Researcher: The target is a DUF3892 domain-containing protein from Nitrososphaerota: MLWRFCQINPYLGISKVRYDKDHTCIDSAIQHLIDDDGVHEGKLVTRKDILSNLYNRIIFKVIIPGPNNTWDYGADIKIVTIHGTDYIKTDSNPIPCDKIGNLPEY

The starting nanobody, numbered sequentially along its chain, is: QVQLVESGGGLVQAGGSLRLSCAASGSNLADLVVGWYRQAPGKQREVVATSFSPDATYYADSVKGRFTISRDNDKNTVDLQMNNLKPEDTADYYCRATKRGSRSPTDRYWGQGTQVTVSS

The predicted pose of the binder on its target:
């Protein structure tokens, strides 16, 4: 009964990212389910996986570990098209690279 | 309006298998994020598995390696294959869907549930 009043629509979060050598494209990331129970254990995903989910209109956010095993929820992750090429970004600046905040890299 | 109907629950011995099915109507499966949830007597409801797409799935730690969530586009169903069942898996199992990209609470849908009992 009480759970009906605090439900959220599930979405995805990214907590860590690895870029390619030139810092132009995401190589891989740690992706989490986020739902009524909070942030779940992370799963390694590729750039292709992230793009597929974004093209399918899945909501993505950056998430950052906070104190006492909490999470800070950051900006939406979106596709920005620059000169006909799609990039994964949290802002709308026209720099032709992937960039999702200042997430920890691994 | 999206409607969800679960089926496939029942009584099974420990170590056995069971396949639950969630039939969706009123929306194409491709427009939905679908999850299986369970609630045991006296316990809080917990997520079992969530499918964002055929390739974007998540499992609770307690079921990883034993349960598989899958989509059947021909039947417009989301199935939960449950293998190596344990008494701890005994619960009411619920299917839940939300519309993709929606942030609105009015785009959430629940099935009525199906009971799974695992005897020792």
């Amino acid at each position: 009964m009480l759970w009906r009043f605090c439900q959220i629509n599930p979405y995805l979060g990214i907590s860590k990212v690895r870029y390619d050598k030139d810092h132009t494209c995401i190589d891989s990331a740690i992706q989490h389910l986020i739902d009524d129970d909070g942030v779940h254990e992370g799963k390694l995903v590729t750039r292709k996986d992230i793009l597929s989910n974004l093209y399918n209109r899945i909501i993505f956010k950056v998430i950052i570990p906070g104190p006492n095993n909490t999470w800070d929820y950051g900006a939406d992750i979106k596709i920005v098209t620059i000169h006909g090429t799609d990039y994964i970004k949290t802002d709308s600046n026209p720099i032709p690279c992937d960039k999702i905040g200042n997430l920890p890299e691994y | 309006q999206v409607q969800l109907v679960e089926s496939g629950g029942g009584l099974v011995q420990a170590g056995g298998s069971l396949r639950l099915s969630c039939a969706a109507s009123g929306s194409n499966l491709a427009d939905l994020v679908v999850g299986w949830y369970r609630q045991a007597p006296g316990k809080q409801r917990e997520v079992v598995a969530t499918s964002f797409s055929p390739d974007a799935t998540y499992y609770a730690d307690s079921v990883k390696g034993r349960f598989t969530i899958s989509r059947d586009n021909d039947k417009n169903t989301v199935d939960l294959q449950m293998n190596n069942l344990k008494p701890e898996d005994t619960a009411d199992y619920y299917c839940r869907a939300t519309k993709r990209g929606s942030r609105s609470p009015t785009d959430r849908y629940w099935g009525q549930g199906t009971q799974v009992t695992v005897s020792s």

Modeller: All structures and binding outcomes here are computed predictions, untested by experiment.

Researcher: What does S104Y do in the binder's CDR3?

Modeller: Predicted binding is sharply reduced, so the starting design stays the reference. S104 hydrogen-bonds through its backbone to target N9, whereas the variant cannot be placed reliably on the target. The ring may be too bulky there.

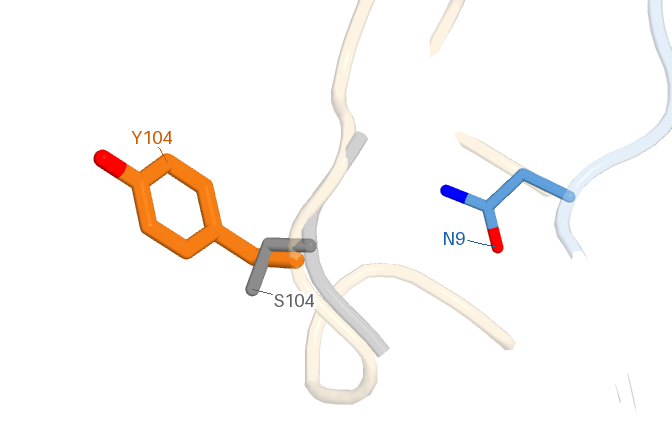
S104Y overlaid on the earlier pose near target N9, with the old side chain gray, the new one orange and the target blue. Throughout, dashed lines are the polar contacts of just the one model drawn; only those that persist from model to model count as bonds in the text.

Researcher: And R100K, also in CDR3?

Modeller: Predicted affinity rises, making this the reference. The arginine rests against target N56 and I58; lysine keeps the I58 contact and hydrogen-bonds to N56. That bond may outweigh having its positive charge near target R57.

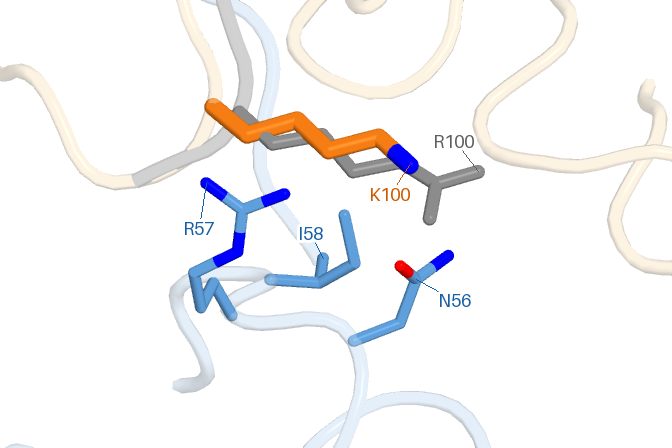
R100K with target N56, R57 and I58.

Researcher: How do T50I and Y58Q fare together in CDR2?

Modeller: They come out far behind in the prediction. I50 adds target P10 to its L33 contact, but Q58 loses the tyrosine's packing on target L12 and hydrogen bond to Q31. Binder K100 also loses its bond to target N56. Either removing the ring or crowding position 50 could be responsible.

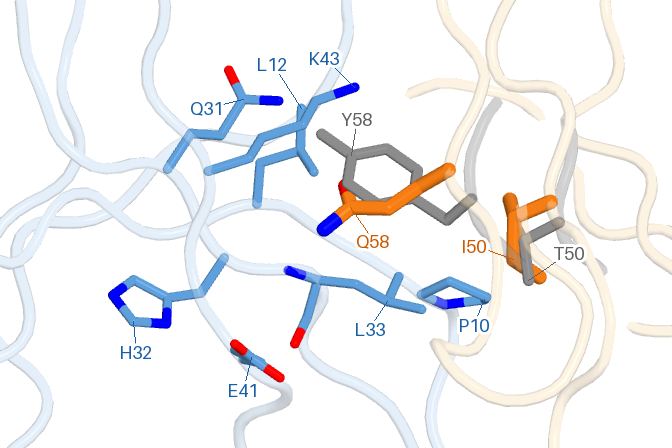
Y58Q and T50I among target P10, L12, Q31, L33 and K43.

Researcher: What about S53T in CDR2 with R103S in CDR3?

Modeller: Predicted binding is improved, and both edits join the reference. With its extra methyl group, T53 settles against target N56, which serine only grazed. S103 gives up packing on target I59 and a salt bridge to D76, but removes a positive charge near target K61. Better packing or less repulsion could explain the gain; the trial does not separate them.

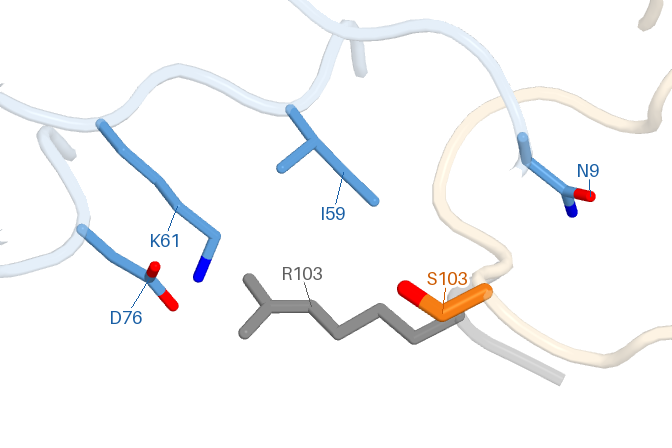
R103S with target N9, I59, K61 and D76.

Researcher: Suppose V33I in CDR1 is paired with F52I in CDR2.

Modeller: Predicted affinity falls. F52 spans a largely hydrophobic target patch of P10, Y11, L12, L33 and I58, of which isoleucine retains only I58. Binder I33 fits more closely against target P10 and I58, but apparently cannot replace the broad ring.

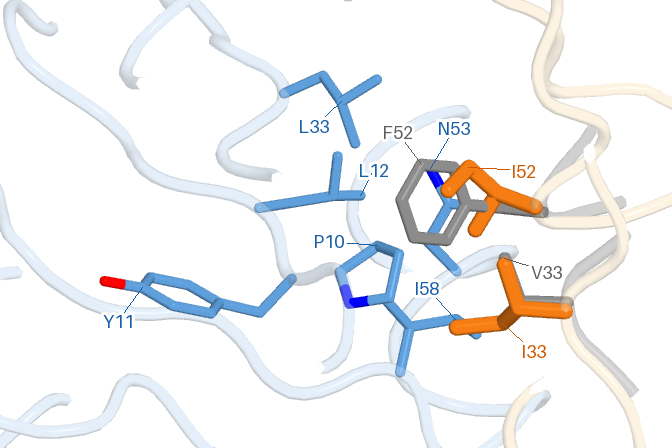
F52I and V33I beside target P10, Y11, L12, L33 and I58.

Researcher: And F52A by itself?

Modeller: It is predicted to weaken binding. Alanine merely brushes target L12, L33 and I58, and no longer reaches P10 or Y11. As a lone edit, it suggests that the ring's coverage of this patch matters.

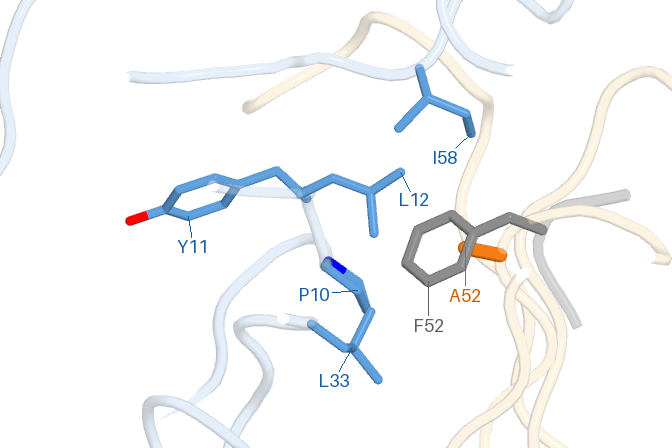
F52A with target P10, Y11, L12, L33 and I58.

Researcher: What happens with L32Y in CDR1 and S104D in CDR3?

Modeller: Predicted binding is essentially unchanged, and neither edit is kept. Binder position 32 has no lasting target contact with either side chain. D104 preserves the backbone hydrogen bond to target N9, which suggests that another compact residue can serve there.

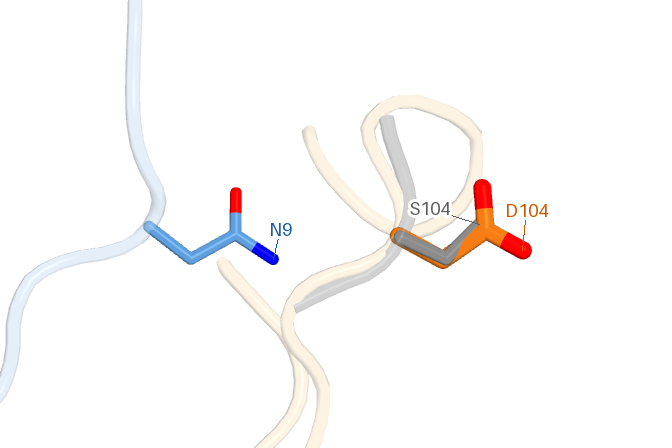
S104D beside target N9.

Researcher: How does F52Y do?

Modeller: Predicted affinity falls steeply. The variant has no dependable bound arrangement, so its contacts cannot be read. Tyrosine adds only a hydroxyl, which may lack room or a hydrogen-bond partner in the hydrophobic patch that phenylalanine covers.

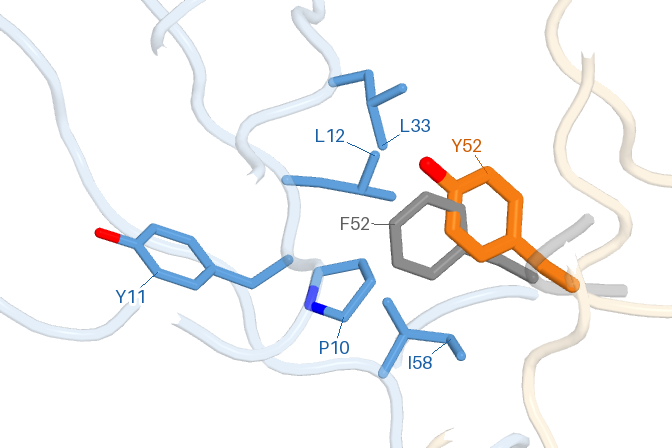
F52Y with target P10, Y11, L12, L33 and I58.

Researcher: What of A56S in CDR2 plus T98S in CDR3?

Modeller: The pair comes out ahead in the prediction and enters the reference. A56 hardly reaches target N53, while serine brings a hydroxyl and hydrogen-bonds to it. S98 stays against target N9 but leaves P10, which binder R96 now contacts. The binder's framework Y37 also gains a hydrogen bond to target D35. The new bonds plausibly help, though neither edit can be credited alone.

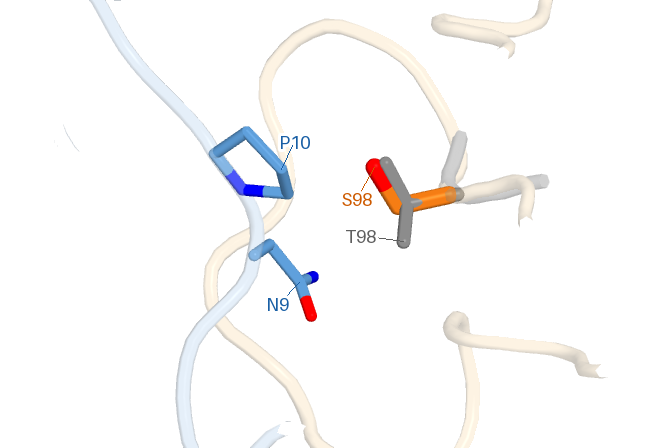
T98S with target N9 and P10.

Researcher: And Y58F together with K100Y?

Modeller: Predicted binding is greatly reduced. In this reference, Y58 already lacks its bond to target Q31, and K100 its bond to target N56. F58 keeps target L33 and adds H40, while Y100 keeps target I58 and removes the charge near R57. Those changes hardly explain the drop, but binder D31 loses a salt bridge to target R57, which may contribute.

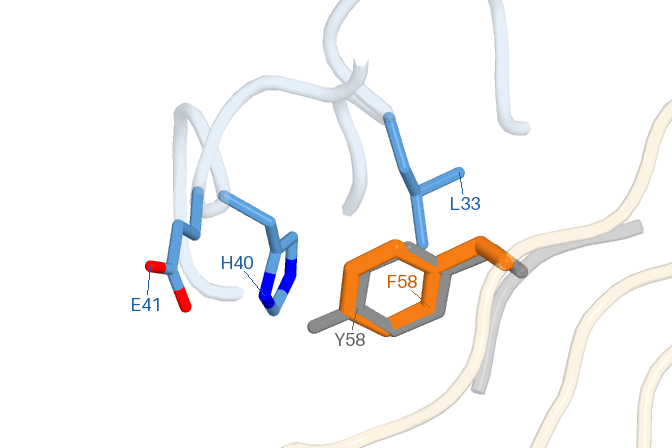
Y58F near target L33, H40 and E41.

Researcher: What do R96K and G101N do in CDR3?

Modeller: They are predicted to weaken binding. K96 retains the hydrogen bond to the backbone of target I8 and trades packing on P10 for a salt bridge with D36. N101 loses glycine's backbone-to-backbone bond with target R57, and binder Y37 loses its bond to target D35. Glycine may allow a loop shape that asparagine disfavors, although the lysine could also be costly.

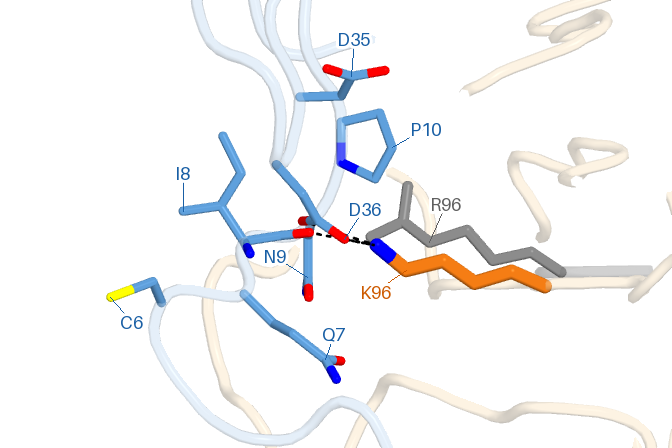
R96K with target I8, P10, D35 and D36.

Researcher: How about R108K, further along CDR3?

Modeller: It comes out behind in the prediction. Arginine lies along target Q7, I8 and N9, hydrogen-bonding to the Q7 backbone and to N9. Lysine keeps only the Q7 interactions. Since the charge is the same, arginine's broader hydrogen-bonding group probably makes the difference.

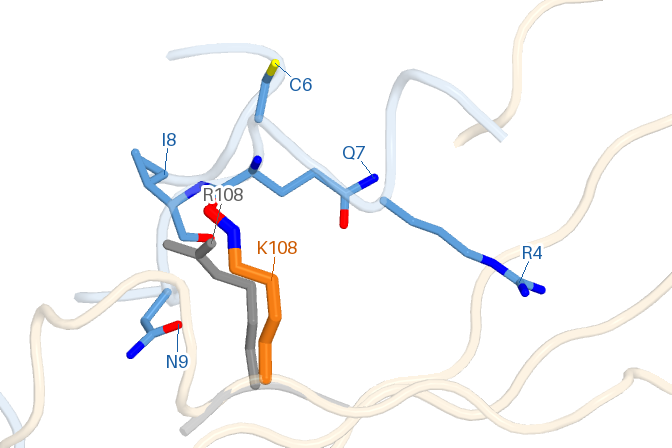
R108K alongside target Q7, I8 and N9.

Researcher: And G101D alone?

Modeller: Predicted affinity falls. Aspartate lies against target R57 and forms a salt bridge with it, yet the bond between the backbones disappears, as it does with asparagine. The bond from binder Y37 to target D35 goes too. Glycine's backbone fit seems worth more than the added charge pair.

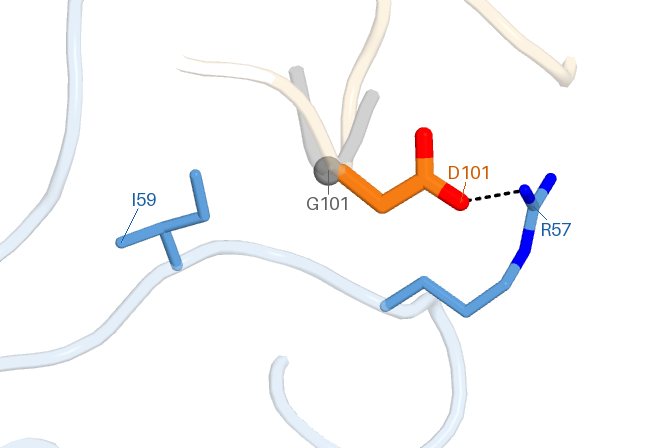
G101D with target R57 and I59.

Researcher: What follows from S103R with R108Q?

Modeller: Predicted binding is about level, so the reference stands. R103 regains target I59 and the D76 salt bridge, along with its unfavorable closeness to K61. Q108 loses packing on target I8 but, unlike lysine, keeps hydrogen bonds to both Q7 and N9. Those bonds may matter more than charge at 108, though the two edits could be offsetting each other.

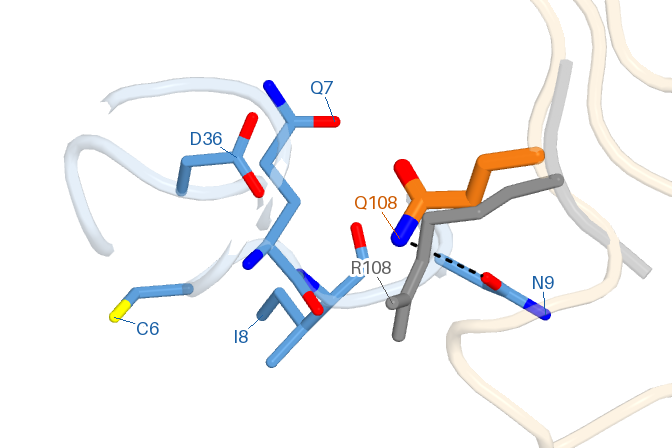
R108Q alongside target Q7, I8 and N9.

Researcher: How does F52M combined with S98F turn out?

Modeller: Predicted binding is reduced. Methionine reaches the same target residues as phenylalanine, and F98 adds target P10 to its N9 contact. However, binder R96 loses its bond to the backbone of target I8, and binder T50 leaves target L33. A flexible chain may substitute poorly for the ring at 52, or the bulk at 98 may displace its neighbors.

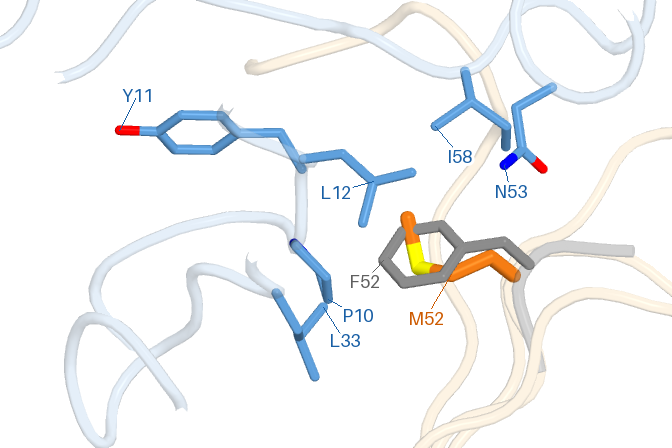
F52M among target P10, Y11, L12, L33 and I58.

Researcher: And A30F in CDR1 with F52L?

Modeller: This pair comes out behind in the prediction. F30 keeps the backbone hydrogen bond to target R57 and adds packing against it. L52 holds target L12 and L33 but lets go of P10, Y11 and I58. Incomplete coverage of the patch is a likely cause, though the trial does not isolate it.

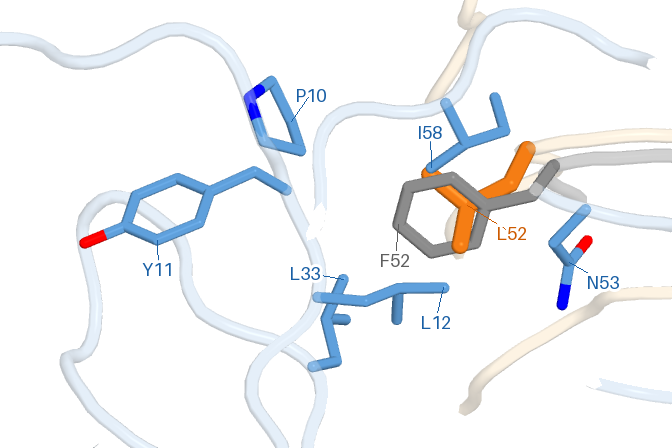
F52L with target P10, Y11, L12, L33 and I58.

Researcher: What about S56F with K100N?

Modeller: Predicted affinity falls sharply, and no trustworthy complex emerges. The edits remove the serine that hydrogen-bonds to target N53 and the lysine that lies against target I58. A large ring may not fit beside N53, but there are no new contacts to confirm that.

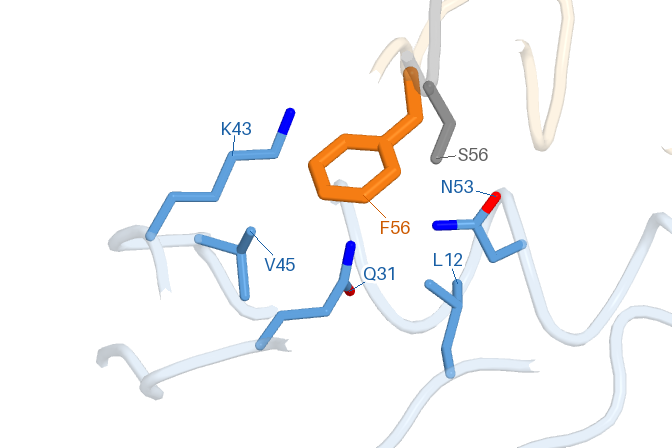
S56F overlaid on the earlier pose, with target L12, Q31, K43, V45 and N53.

Researcher: Which design is best overall?

Modeller: The reference carrying S53T, A56S, T98S, R100K and R103S, which is far ahead of the start in predicted binding: QVQLVESGGGLVQAGGSLRLSCAASGSNLADLVVGWYRQAPGKQREVVATSFTPDSTYYADSVKGRFTISRDNDKNTVDLQMNNLKPEDTADYYCRASKKGSSSPTDRYWGQGTQVTVSS

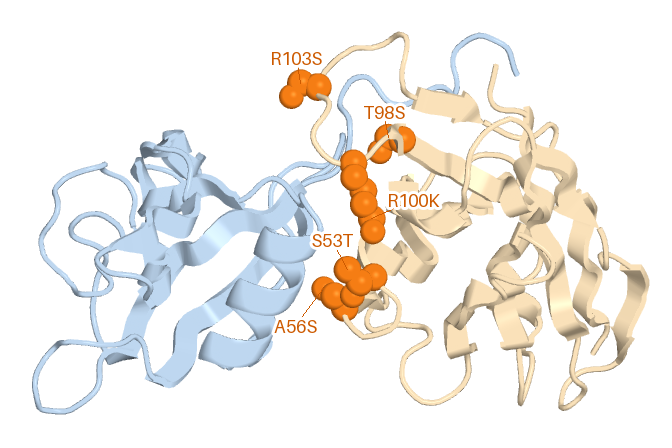
The final complex, with the target pale blue, the binder pale orange and side chains that differ from the start as orange spheres.

Researcher: So what does this target want from a binder?

Modeller: The predictions favor phenylalanine at binder position 52, covering target P10, Y11, L12, L33 and I58. Every variant with an aliphatic residue or tyrosine there falls behind. Nearby, they favor small polar side chains, with T53 against target N56 and S56 bonding to target N53, although each arrives with a partner edit.

In CDR3, they favor lysine at 100, glycine at 101 for backbone pairing with target R57, and a compact residue at 104 beside target N9. Position 108 appears to need hydrogen bonds to both target Q7 and N9, which arginine and glutamine supply. Binder T50, Y58 and R96 are best retained, on the weaker evidence of paired edits.

The predictions discourage tyrosine at 104 and, less certainly, new aromatic rings at 56, 98 and 100. They also discourage gaining a salt bridge at the expense of the backbone hydrogen bond at 101.